Designing an antibody Fv against ribosomal protein bS6

The target is bS6, a protein of the small ribosomal subunit, from Candidatus Acidulodesulfobacterales.

Target sequence: MTKGGILKNNIFSDINHNFPRKYETVIIINPDLDDSQYNQFIEKIKGIIVKENAEIISISDWGLRKLSYEIKKISKGRYVVIHFLAKSNVVAELERNLRNIEDCLRYQTVLFTNDLESSKEEAVNV

Starting antibody: VH: EVQLVESGGDLVKPGGSLKLSCAASGFTFGYYWMSWVRQTPDKRLEWVATISGLGRLTYYPDTVKGRFTISRDNAKNTLYLQMSSLKSEDTAMYYCTRLEIPIDNFSSPGIYWGQGTSVTVSS VL: NIMMTQSPSSLAVSAGEKVTMNCKSSQSLLHDGFKKNNLAWYQQKPGQSPKLLIYWGSTRDSGVPDRFTGSGSGTDFTLTISSVQTEDLAVYYCHQNLKDNRFTFGGGTKLEIK

Numbering runs sequentially along each chain, and antibody residues are marked heavy or light. The site centres on a target helix spanning Y38 to V50, a loop at N53 and A54, and a strand from E55 to W62, with L85 nearby. All structures and binding outcomes here are computed rather than measured. Each variant is made from the best design so far, called the reference, and compared with it.

Is combining heavy G53->E, L57->S and F106->Y an upgrade over the starting design? No, it is a large predicted downgrade. In the reference, the heavy G53 backbone hydrogen-bonds to target E55, heavy L57 rests against target L85, and heavy F106 meets target D35. The variant cannot be placed reliably. A new glutamate beside target E55 may be repelled, but no single substitution can be blamed.

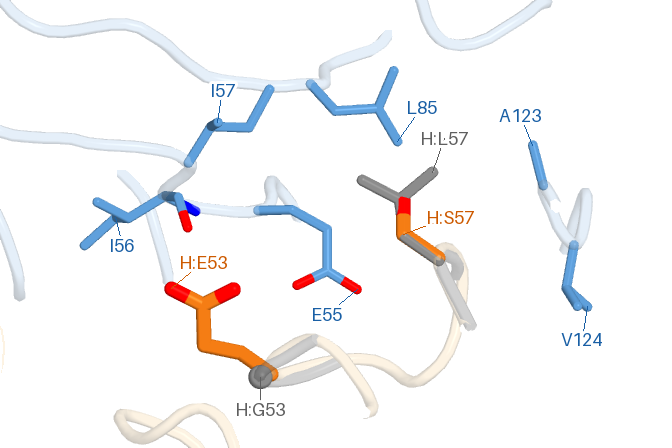
Heavy G53->E and L57->S are overlaid on the earlier pose near target E55 and L85, with old side chains gray, new ones orange and target residues blue. Here and below, any dashes link polar atoms that lie close in one sampled model; the description keeps to bonds found in a majority of the models.

How do heavy Y31->K, G55->H and R56->H affect the bound state? It is predicted to be destabilised. Heavy Y31 originally covers target K46, G47 and V50, the heavy G55 and R56 backbones bond to target E55, and heavy R56 also bonds to target N53. No dependable pose emerges, so repulsion between lysines and disruption of those hydrogen bonds remain possibilities only.

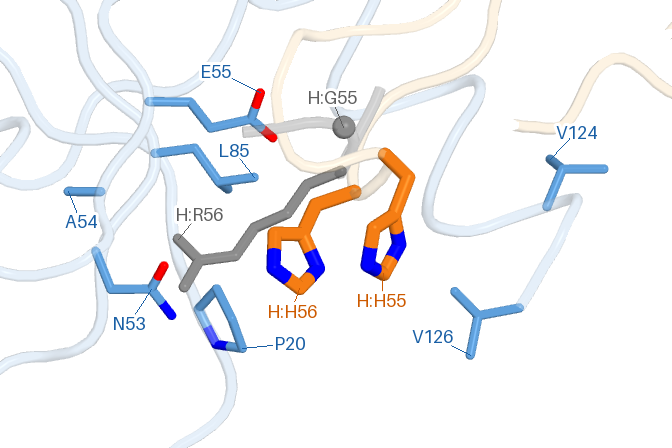
Heavy R56->H and G55->H are shown with target N53, E55 and L85.

Do heavy G30->N, heavy Y31->F and light G33->N make the antibody stickier? Yes, it is predicted to be stickier, and this becomes the reference. The pose shifts, with heavy F31 keeping the tyrosine's helix contacts and heavy N30 still only grazing target V50. Light N33 now sits against target W62, which glycine hardly reached. That added contact may help, though the substitutions are not tested separately.

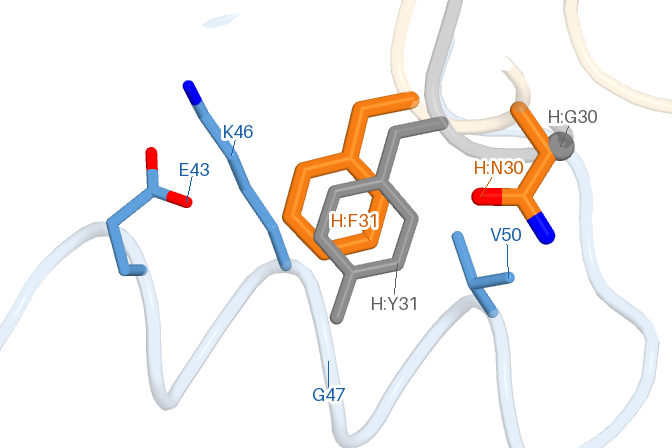
Heavy Y31->F and G30->N appear beside target K46, G47 and V50.

Would heavy I101->R bind less well than the reference? No, it is expected to bind about as well, and is not kept. Isoleucine lies against target I56, whereas arginine only brushes target I57 and S58. In the shifted pose heavy S52 gains contact with target E55, perhaps offsetting the loss.

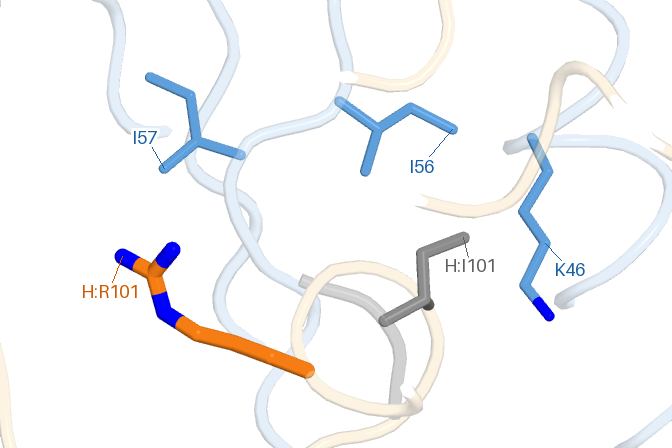
Heavy I101->R is drawn with target K46, I56 and I57.

Is the heavy Y32->E variant a stronger binder? No, it is predicted to be far weaker. The tyrosine makes only marginal contact with target K46, and the variant has no trustworthy pose. The contacts do not explain so large a loss; the ring may support its own loop.

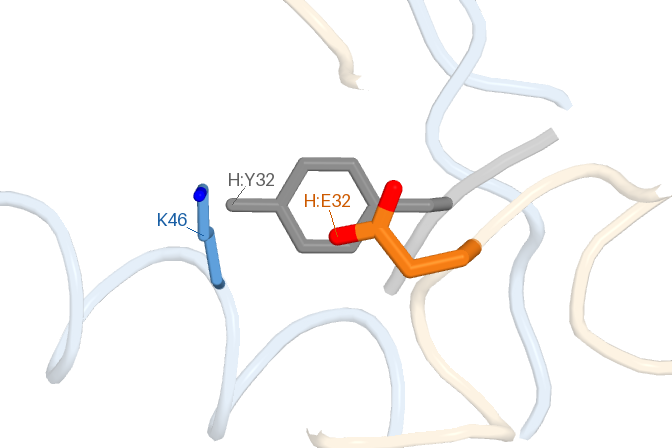
Heavy Y32->E is shown near target K46.

Are heavy S52->N, heavy L54->M and light R102->H an upgrade? No, together they are a large computed downgrade. Heavy S52 and the heavy L54 backbone both hydrogen-bond to target E55, while light R102 merely skims target E122 and N125. The new pose is uncertain, but a disturbed fit around target E55 is a plausible cause.

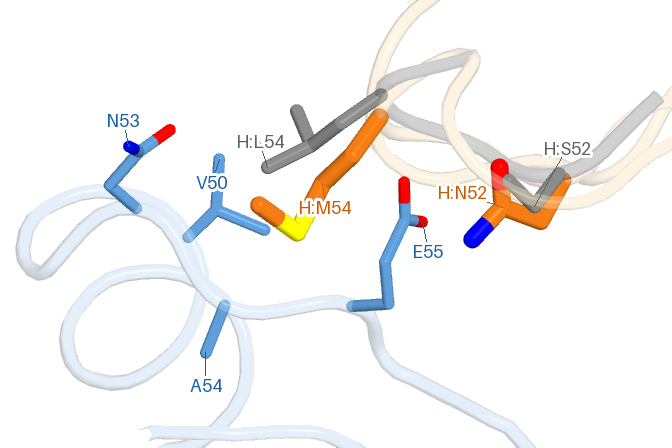
Heavy L54->M and S52->N are overlaid on the earlier pose by target N53, A54 and E55.

What do heavy T58->I, I101->V and D104->S do to the bound state? They are predicted to stabilise it, and all three carry forward. As the pose adjusts, heavy V101 meets target S58 and I59 in place of I56. Heavy S104 settles against target D61, where aspartate had only grazed target S60, and heavy R56 gains a hydrogen bond to target N53. Heavy position 58 has no persistent contact either way. The smaller side chains may seat the loop better along the strand.

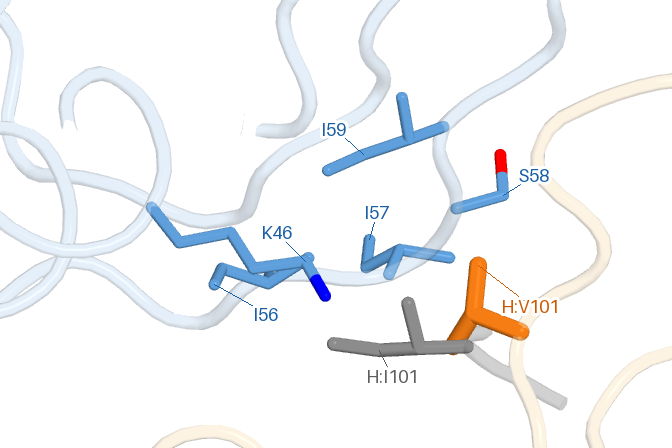
Heavy I101->V appears with target I56, S58 and I59.

Does heavy L54->P make the antibody stickier? No, it is modelled as far less sticky. Leucine lies across target N53, A54 and E55, and its backbone bonds to that glutamate. Proline lacks an amide hydrogen and restricts the backbone, which probably explains why no convincing pose remains.

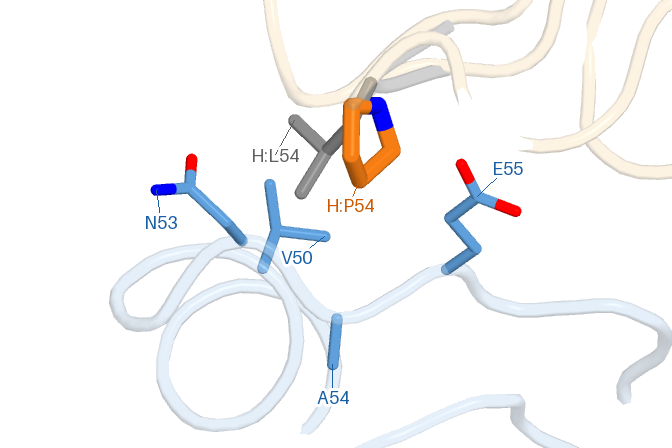
Heavy L54->P is drawn beside target N53, A54 and E55.

Would a variant with heavy L57->A, heavy Y59->H and light F34->E bind less well? Yes, it is predicted to bind far less well, with no reliable pose. In the reference, heavy L57 contacts target L85, light F34 contacts target S60, and heavy Y59 has no steady partner. Alanine may give up hydrophobic contact, and glutamate may bring unwelcome charge near target D61.

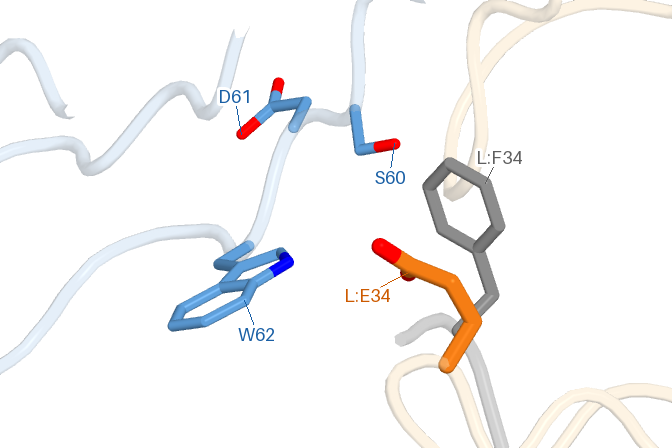
Light F34->E is overlaid on the earlier pose near target S60, D61 and W62.

Do heavy F31->A, heavy I58->M and light F34->Y give a stronger binder? No, the prediction is a much weaker one. Heavy F31 covers target E43, K46, G47 and V50, whereas alanine scarcely reaches the helix. The pose moves, light Y34 meets target W62 instead of S60, and heavy M58 brushes target A123. Losing the ring on the helix seems the likeliest cause.

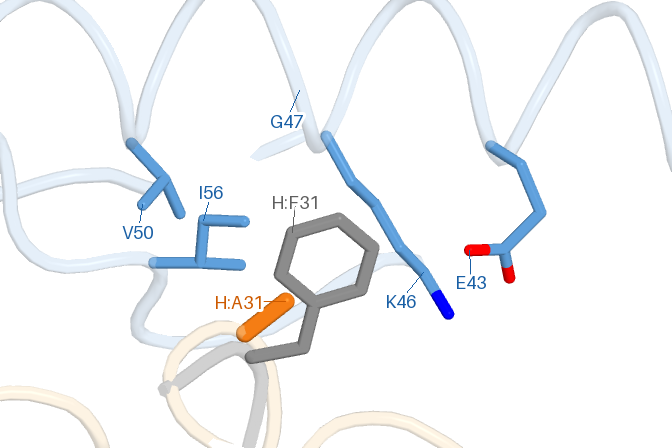
Heavy F31->A is shown with target E43, K46, G47 and V50.

Is light R102->I an upgrade? No, it is a predicted sideways move, and the reference stands. Neither side chain holds a contact with the target. Elsewhere, heavy I103 gains contact with target I59 while heavy R56 stops pressing against target E55, changes that may cancel.

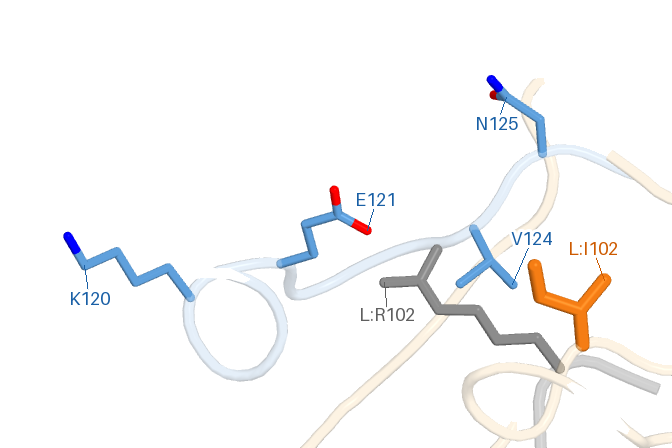
Light R102->I appears with target K120, E121, V124 and N125.

How does heavy F31->I affect the bound state? The modelled complex is destabilised. Of the ring's helix contacts, isoleucine keeps only target V50, although heavy I103 gains contact with target I59. This lone substitution suggests that hydrophobicity is not enough: a flat ring can lie over the surface left open by target G47 better than a branched side chain can.

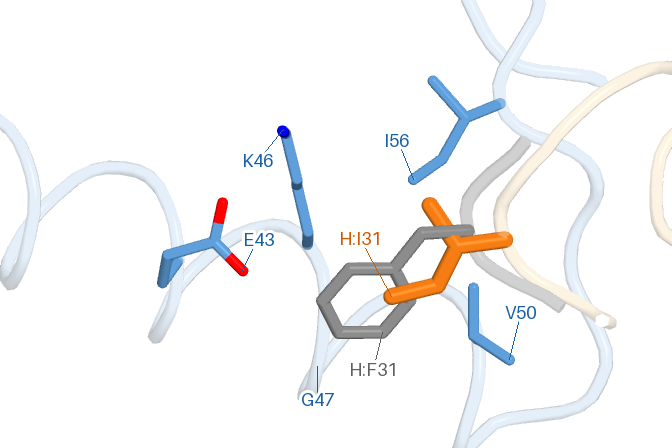
Heavy F31->I is drawn with target K46, G47 and V50.

Do heavy N30->D, heavy F31->W and light D100->Y make the antibody stickier? No, it is predicted to be much less sticky. Tryptophan retains target G47 and V50 but loses E43 and K46, while heavy position 30 still just grazes target V50. New contacts form between light Y100 and target I57, light K99 and target E117, heavy I103 and target I59, and heavy F106 and target D35, without rescuing the variant. The larger ring may fit poorly, though its effect is not isolated.

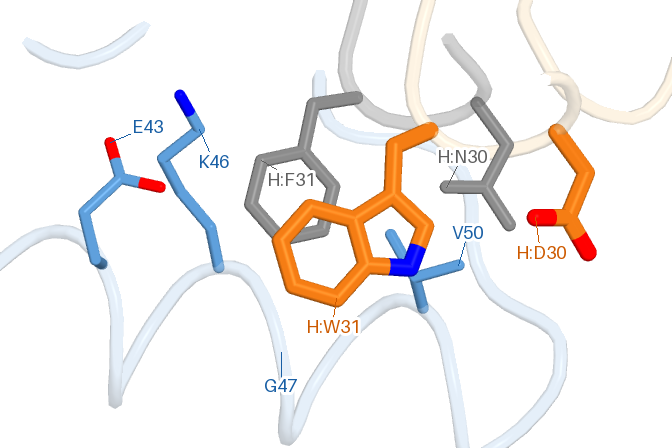
Heavy F31->W and N30->D are shown by target E43, K46, G47 and V50.

Would heavy P102->F bind less well? No, it is predicted to bind far better, and it becomes the reference. Proline hardly reaches target I59 and S60, but phenylalanine nestles among target Y38, I42, I59 and D61. The pose shifts, and heavy V101 trades its packing against target S58 and I59 for a backbone-to-backbone hydrogen bond with I59. The ring appears to fill a largely hydrophobic space between helix and strand.

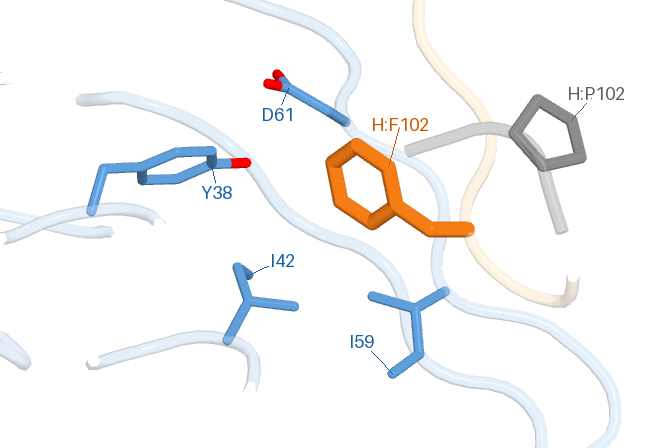
Heavy P102->F appears with target Y38, I42, I59 and D61.

Is the heavy I103->H variant a stronger binder? No, it is computed to be equivalent, and is not kept. Despite a shift in pose, both residues bond through their backbone to the backbone of target I59 and D61, which probably explains the tolerance.

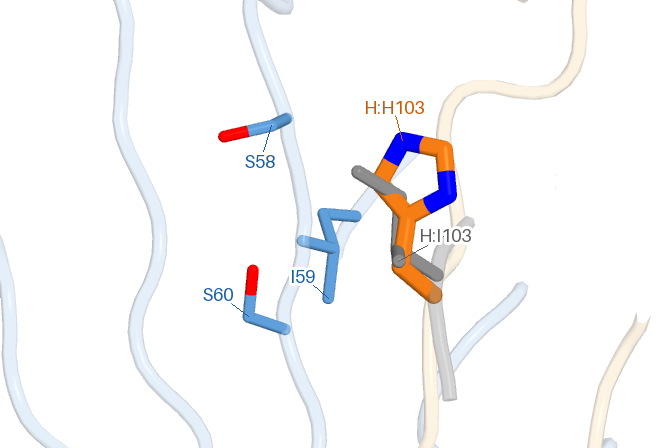
Heavy I103->H is drawn beside target S58, I59 and S60.

Is heavy S104->D an upgrade? No, it is predicted to be a sideways move, so serine stays. Both residues lie against target D61. Aspartate brings like charges together, but the pose shifts and may accommodate this. Serine here may therefore not have driven the earlier gain, although the loop has changed since.

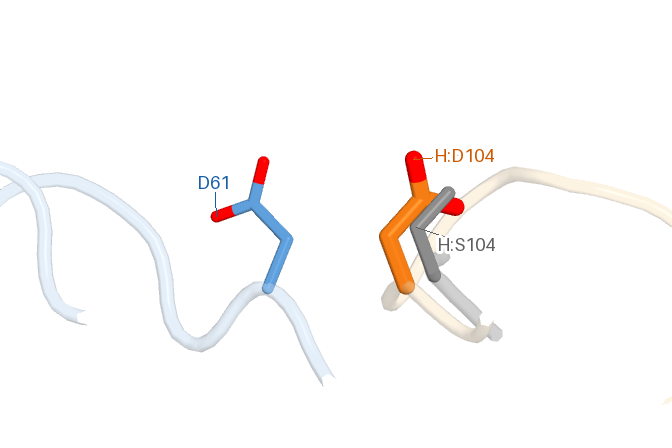
Heavy S104->D is shown with target D61.

The best design overall is the heavy P102->F variant, predicted to bind far better than the start. It also carries heavy G30->N, Y31->F, T58->I, I101->V and D104->S, and light G33->N.

Final antibody: VH: EVQLVESGGDLVKPGGSLKLSCAASGFTFNFYWMSWVRQTPDKRLEWVATISGLGRLIYYPDTVKGRFTISRDNAKNTLYLQMSSLKSEDTAMYYCTRLEVFISNFSSPGIYWGQGTSVTVSS VL: NIMMTQSPSSLAVSAGEKVTMNCKSSQSLLHDNFKKNNLAWYQQKPGQSPKLLIYWGSTRDSGVPDRFTGSGSGTDFTLTISSVQTEDLAVYYCHQNLKDNRFTFGGGTKLEIK

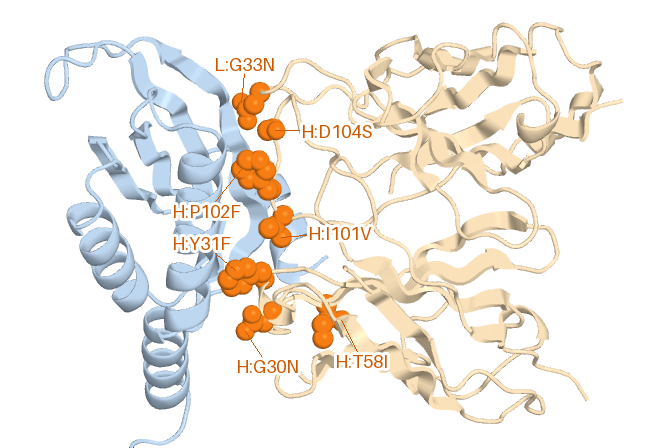
The final complex shows the target in pale blue and the antibody in pale orange, with side chains that differ from the start as orange spheres.

What does this target want from a binder? The predictions favor phenylalanine at heavy 102, reaching target Y38, I42 and I59, and a ring of similar size at heavy 31, over target K46, G47 and V50. They favor preserving heavy S52 through L57, with hydrogen bonds to target E55 and N53 and leucine against target L85. Along the strand, heavy W33 bonds to the target I56 backbone, the heavy 101 and 103 backbones pair with target I59 and D61, and light N33 and F34 meet target W62.

Heavy 101, 103 and 104 and light 102 tolerate the alternatives tried. The predictions disfavor proline at heavy 54, glutamate at heavy 32 and isoleucine at heavy 31. Less certainly, because other substitutions came with them, they also disfavor alanine, lysine or tryptophan at heavy 31, small residues at heavy 57, and glutamate at heavy 53 or light 34.